Student: The target is Immunity protein 53 from Pontibacter.

Target sequence: MVFEFYLGGYGRDNNFNIILRDKNLYISTYHSIPLPEHFKLIQTDCDNDWLYLISYLKSCRWNKRYDSEILDGTQWELKVKGNGININSYGSNSYPQEFDEFLGILNRLIKSTGYSIVK

Starting minibinder sequence: GRNPARARFILEQAERVLDVAKRTGDVSDIRNHLRQHRRVMDHFFGGNPEFDAVVEAFEEGDAEALLATFERFVPVIEAKYEELAAQ

Predicted starting complex, target first:
């Protein structure tokens, strides 16, 4: 299964990158230099918040691209493939209607890291 | 305005992430650079052949192609900064 999520942008305090590898989510953050100096790990095996997130994404139908006239601000990318999911979307200050709930679910999953990802 | 400063930041970061990728063979920083600046790069460089090749390599997940195309794209970023700084 592929799961890759980015949310960040120029001028933001934090850029977040989340990548699934070998049933673990690797979560890193950086300010302005995109060299992740550290990451935190969440095991997805038997994790109820992970299972809930995957179930939620099965019902999502997202366009490839969500653009706006804003050049800066929030840039995001979500790529999820497997378990009946096929999302490959990115956006700039523009989002699918499910995005806020998706972030809420994701933030519950990553709560132990102390990170909170906001638009 | 801020356009020359924005382009300068993109250029300086691009040079750093290219150097890392050439030294290590790991393009992860190039990928993060593209994600961070995607909308403004589409604005400045949409339709430019070197940029379009970078985007294609990025979307395909071809690390060798991404490194090669990004190296050719950096001079295009530099030319854009010089253009904006001359205004």
């Amino acid at each position: 299964m592929v799961f890759e999520f980015y949310l960040g942008g120029y001028g933001r305090d934090n850029n977040f990158n989340i990548i699934l590898r070998d049933k673990n989510l690797y979560i890193s953050t950086y300010h302005s230099i995109p060299l992740p100096e550290h990451f935190k790990l969440i095991q997805t095996d038997c994790d109820n918040d992970w299972l809930y997130l995957i179930s939620y994404l099965k019902s999502c139908r997202w366009n490839k691209r969500y653009d706006s006239e804003i050049l800066d601000g929030t840039q995001w990318e979500l790529k999820v493939k497997g378990n009946g999911i096929n999302i490959n979307s990115y956006g700039s200050n523009s989002y699918p209607q499910e995005f806020d709930e998706f972030l809420g679910i994701l933030n519950r999953l990553i709560k132990s890291t102390g990170y909170s990802i906001v638009k | 305005g801020r356009n020359p400063a924005r382009a300068r930041f993109i250029l300086e970061q691009a040079e750093r992430v290219l150097d890392v990728a050439k030294r290590t063979g790991d393009v992860s920083d190039i990928r993060n650079h593209l994600r961070q600046h995607r909308r403004v790069m589409d604005h400045f460089f949409g339709g430019n052949p070197e940029f379009d090749a970078v985007v294609e390599a990025f979307e395909e997940g071809d690390a060798e192609a991404l490194l090669a195309t990004f190296e050719r794209f950096v001079p295009v970023i530099e030319a854009k900064y010089e253009e904006l700084a001359a205004q």

All structures and binding effects here are computed predictions, not experimental measurements.

What does the first step, F58→Y in the binder's helix 3, do?

Tutor: Predicted binding is stronger. Phenylalanine only grazes the target's E77, whereas tyrosine rests against it and adds a hydrogen bond. A hydroxyl suits that carboxylate, which probably explains the gain, although other contacts shift too. Y58 is carried forward.

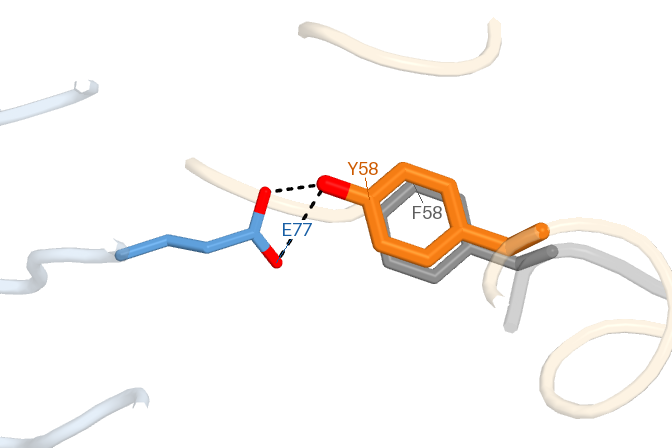
F58→Y beside target E77, with the old side chain gray, the new one orange and target residues blue. Only one of the repeated predictions is pictured each time, with dashes for its possible hydrogen bonds; the discussion ignores those that don't recur across predictions.

Student: What about D42→E in helix 2?

Tutor: Predicted binding is about the same. The longer acid keeps the salt bridge to target R65 and hydrogen-bonds to target Y90. The binder's R38 and R39 lose hydrogen bonds, perhaps cancelling the benefit. D42 stays.

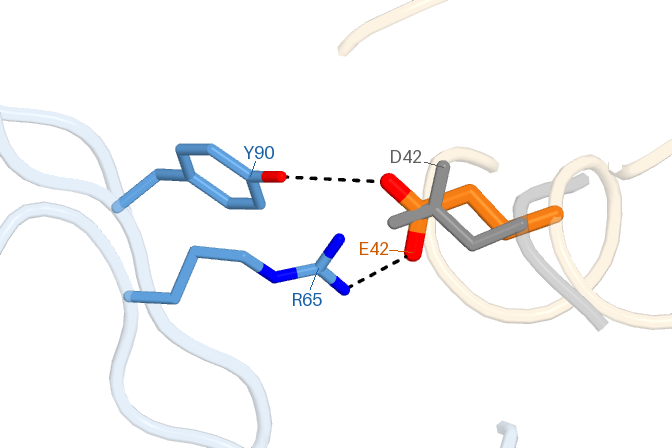
D42→E with target R65 and Y90.

Student: And R39→H, on the same helix?

Tutor: This replacement is predicted to be damaging. R39 lies against target L71 and S92, hydrogen-bonds to the backbone of S68, and uses its own backbone to bond to Q75. Histidine keeps the packing but trades those bonds for one to the target's I70 backbone, apparently a poor exchange.

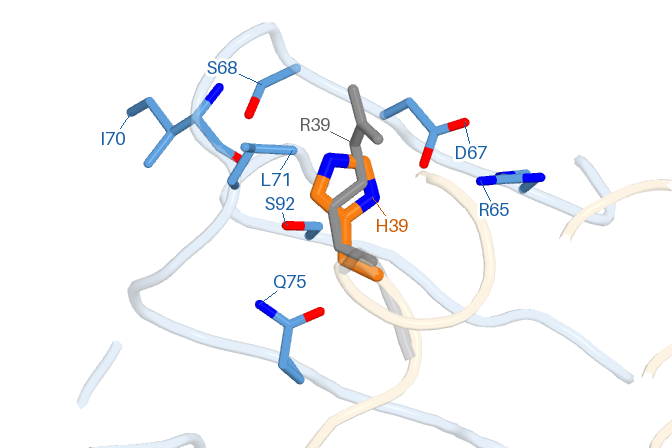
R39→H among target S68, I70, L71, Q75 and S92.

Student: How does R6→I in helix 1 fare?

Tutor: Predicted binding is weaker. Arginine leans on target Y10 and forms a salt bridge with target D72. Isoleucine, shorter and uncharged, maintains neither contact.

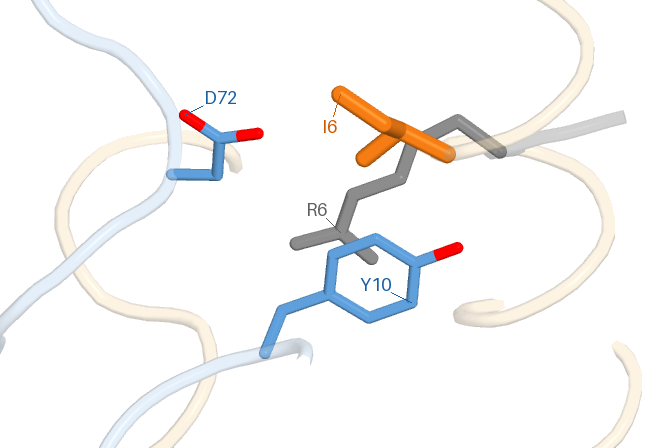
R6→I near target Y10 and D72.

Student: What happens with H33→V in helix 2?

Tutor: It is predicted to be tolerated. Histidine has no lasting contact with the target, while valine meets the nonpolar ring of target P34. That brings no clear benefit, so H33 remains.

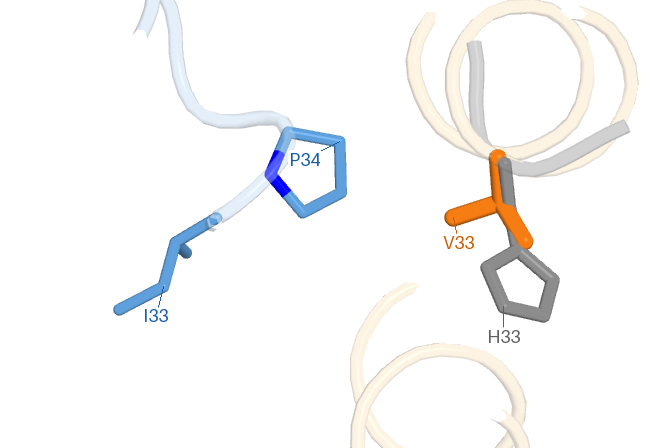
H33→V beside target I33 and P34.

Student: And R35→Q, further along that helix?

Tutor: Predicted binding weakens. In the best design so far, R35 sits against target Y6 and E77 and hydrogen-bonds to N17. Glutamine retains only Y6, suggesting that arginine's reach and charge matter here.

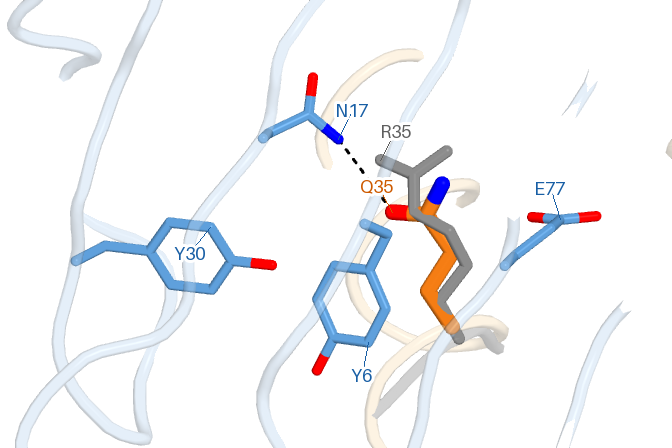
R35→Q with target Y6, N17 and E77.

Student: What does R39→W do?

Tutor: It is predicted to be damaging. The large ring touches target R65, D67, Q75, Y90, G91 and S92 and hydrogen-bonds to D67. However, the bonds to target S68 and Q75 go, as does the binder's R6 salt bridge. Broader contact does not seem to compensate.

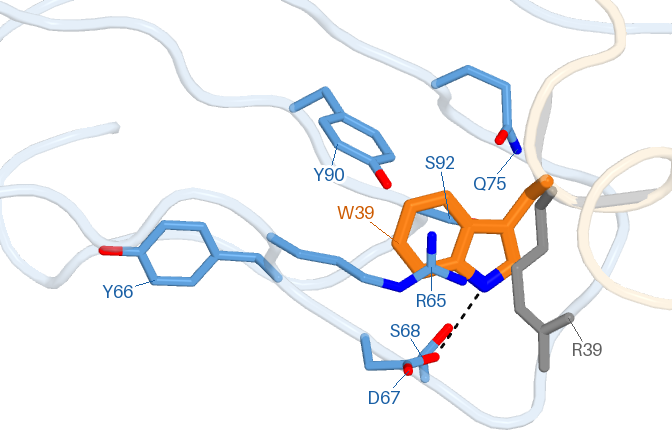
R39→W among target R65, D67, Q75, Y90 and S92.

Student: How about R6→V?

Tutor: Weaker binding is predicted. Like isoleucine, valine loses target Y10 and D72, supporting the idea that this position needs a long, positive side chain.

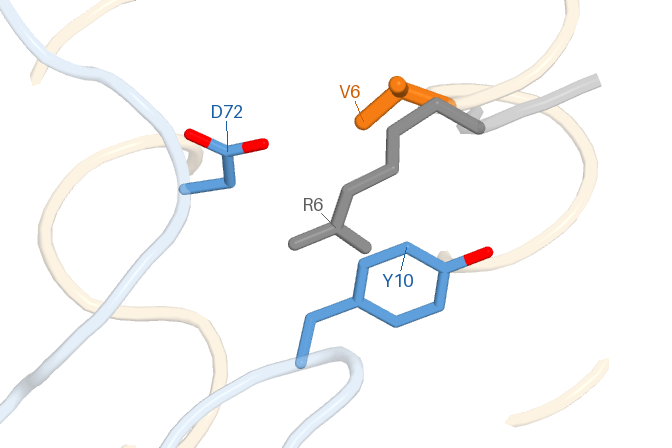
R6→V near target Y10 and D72.

Student: What follows from R35→A?

Tutor: Predicted binding is much weaker. A methyl group could hardly replace arginine's contacts with target Y6, N17 and E77. That is only an inference, since this variant cannot be placed reliably on the target.

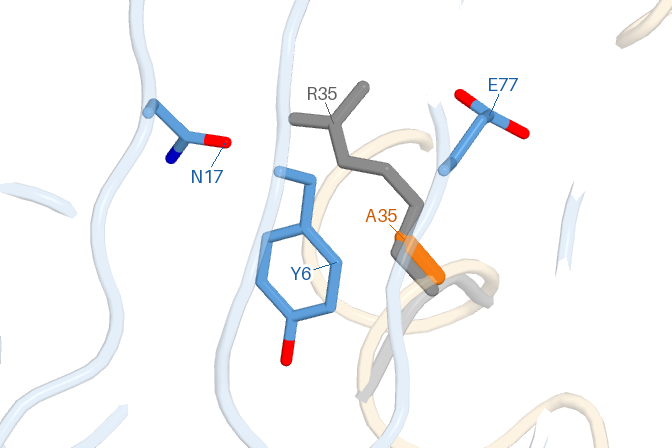
R35→A laid onto the earlier design's pose, with target Y6, N17 and E77.

Student: And R38→G in helix 2?

Tutor: This step is predicted to be severely damaging. Arginine lies against target Y90 and hydrogen-bonds to it, while glycine makes no stable contact. The neighboring R39 also loses its bond to target Q75. Glycine's flexibility may additionally loosen the helix.

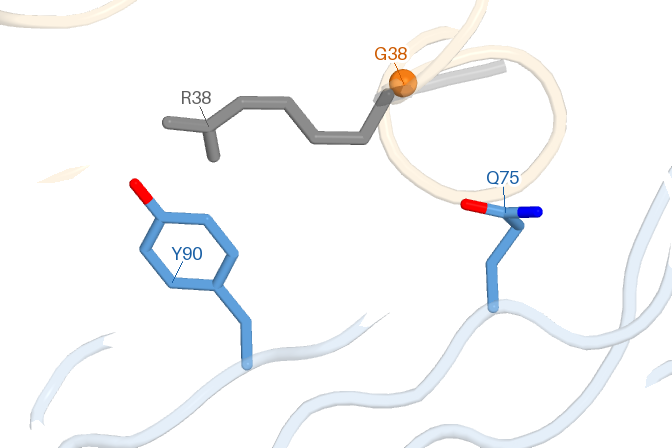
R38→G with target Q75 and Y90.

Student: What about R39→Y?

Tutor: Predicted binding is far weaker. Tyrosine fits against target D67, L71 and S92 but does not reproduce the hydrogen bonds to S68 and Q75, a likely source of the loss.

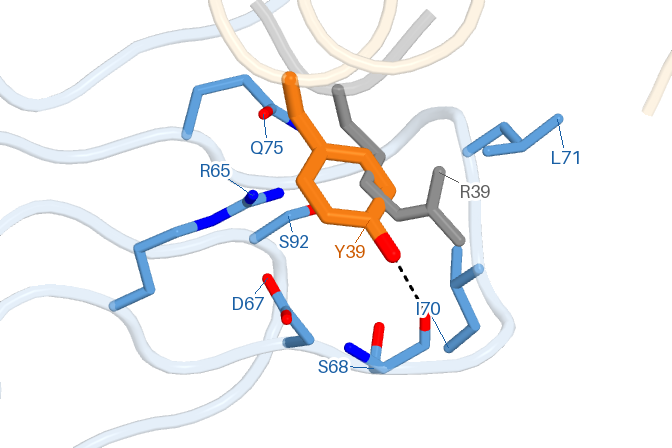
R39→Y among target D67, S68, L71, Q75 and S92.

Student: How does Q36→W in helix 2 turn out?

Tutor: It is predicted to be very damaging. Glutamine nestles against target G9 and Y10. Tryptophan keeps both, extends to target S32, I33 and P34, and hydrogen-bonds to N15 and the G9 backbone. The binder's N32 loses its bond to target N17, but the contacts do not explain so large a drop. The ring may be too bulky.

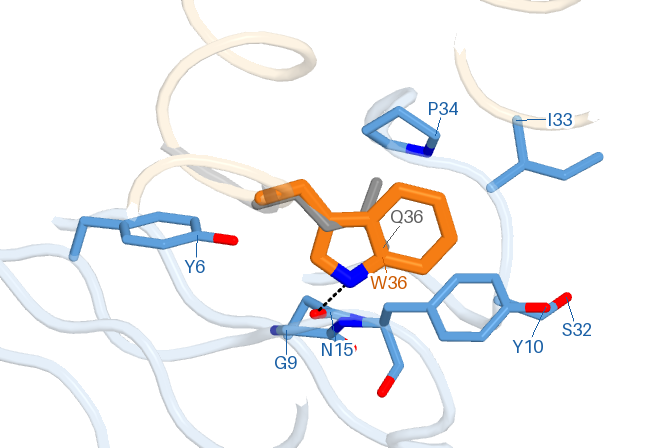
Q36→W among target G9, Y10, N15, S32, I33 and P34.

Student: And F9→D in helix 1?

Tutor: Predicted binding hardly changes. Aspartate preserves phenylalanine's contact with target Y10 and adds a hydrogen bond to it, so an aromatic ring seems dispensable. With no clear gain, F9 stays.

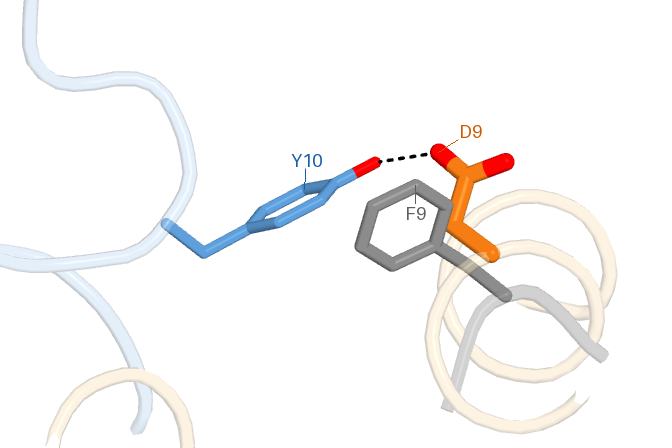
F9→D beside target Y10.

Student: What does R39→L give?

Tutor: Much weaker predicted binding. Leucine settles against target Y90, G91 and S92, leaving L71, and the bonds to S68 and Q75 disappear. The binder's R6 also loses its salt bridge to target D72.

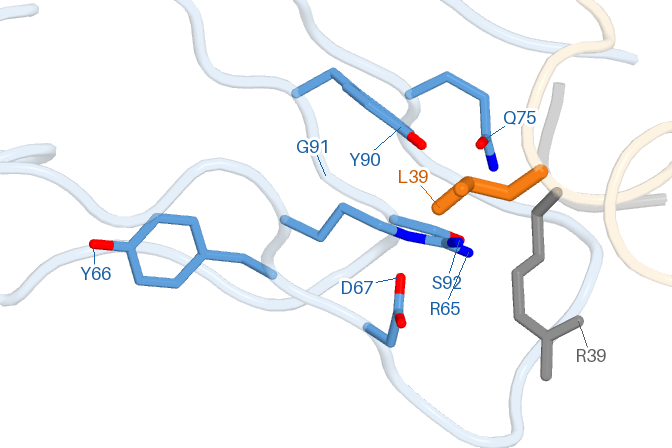
R39→L with target Q75, Y90, G91 and S92.

Student: And R39→M?

Tutor: That too is predicted to be highly damaging. Methionine is flexible like arginine and touches target D67, L71 and S92, yet lacks arginine's hydrogen bonds. A long nonpolar chain appears insufficient.

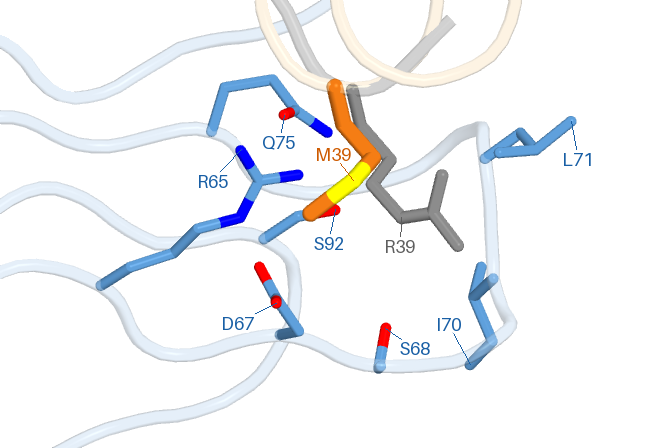
R39→M among target D67, S68, L71, Q75 and S92.

Student: What happens with V17→L in helix 1?

Tutor: Predicted binding is weaker. Valine has no persistent target contact in the best design so far, and leucine reaches target I33. Meanwhile, the binder's R31 loses its salt bridge to target E4, and N32 its bond to target N17. The extra bulk may nudge helix 2 out of position.

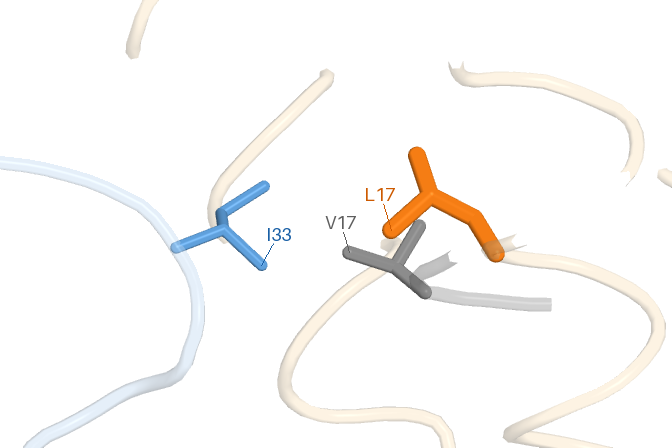
V17→L beside target I33.

Student: How about D29→G in helix 2?

Tutor: This replacement is predicted to be advantageous. Aspartate rests on target P34, whereas glycine only brushes P34 and L35. The binder's Q13 and V17 now meet P34, and its V20 meets L35. Removing a charged side chain plausibly lets helix 1 approach this nonpolar loop. G29 joins Y58 in the best design so far.

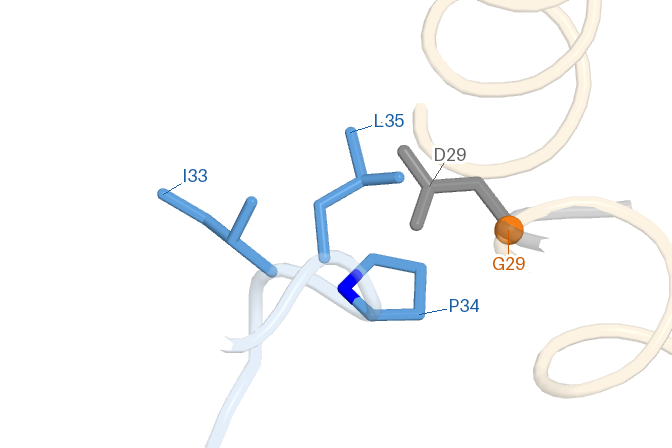
D29→G beside target I33, P34 and L35.

Student: On that design, what does R38→V do?

Tutor: It weakens predicted binding. Valine touches target Q75 and Y90 but cannot supply arginine's hydrogen bond to Y90. Together with the glycine result, this suggests that both packing and polar contact count.

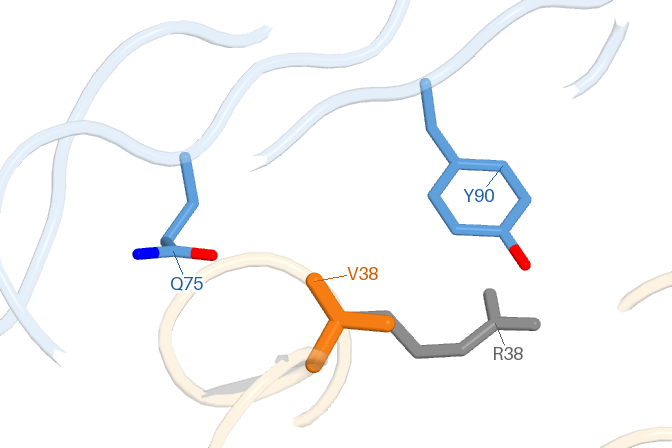
R38→V with target Q75 and Y90.

Student: And R39→Y, now with G29 present?

Tutor: Predicted binding is weaker than for the best design so far, a smaller setback than this replacement causes without G29. Here tyrosine contacts target R65, D67, L71 and S92 and hydrogen-bonds to D67 and the S68 backbone, which may soften the loss. The Q75 bond still goes, as does the salt bridge from binder R35 to target E77.

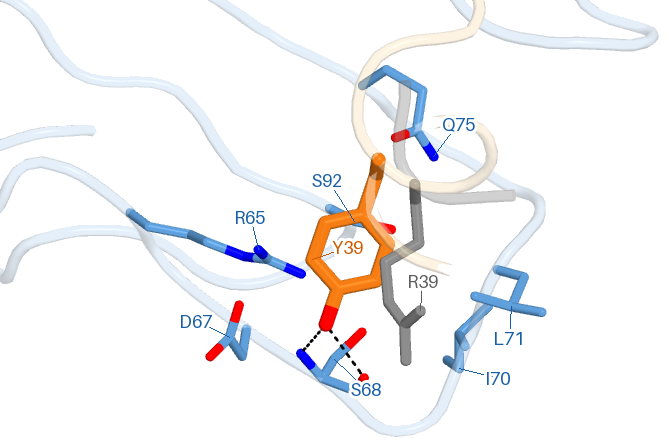
R39→Y among target R65, D67, S68, L71, Q75 and S92.

Student: Which design is best overall?

Tutor: The one combining F58→Y and D29→G. Its predicted binding is much stronger than the starting design's, and its interface is modelled with confidence.

Final sequence: GRNPARARFILEQAERVLDVAKRTGDVSGIRNHLRQHRRVMDHFFGGNPEFDAVVEAYEEGDAEALLATFERFVPVIEAKYEELAAQ

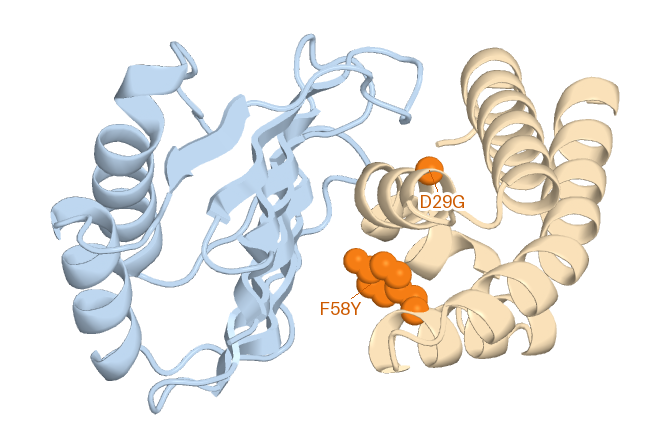
The final complex, with the target pale blue, the binder pale orange and the replacements F58→Y and D29→G as orange spheres.

Student: So what does this target want from a binder?

Tutor: The predictions favor an interface carried by arginines on helix 2: R35 against target Y6, N17 and E77, R38 against target Y90, and R39 bonding to target S68 and Q75. Around them, they favor a long positive side chain at binder position 6 for target D72, a hydrogen-bonding tyrosine at 58 for target E77, and glycine at 29 beside the target's P34 loop. Binder positions 9, 33 and 42 show some latitude.

They disfavor shortening those arginines or exchanging them for nonpolar or aromatic residues, and adding bulk at binder positions 17 or 36, even when the larger side chain touches more of the target.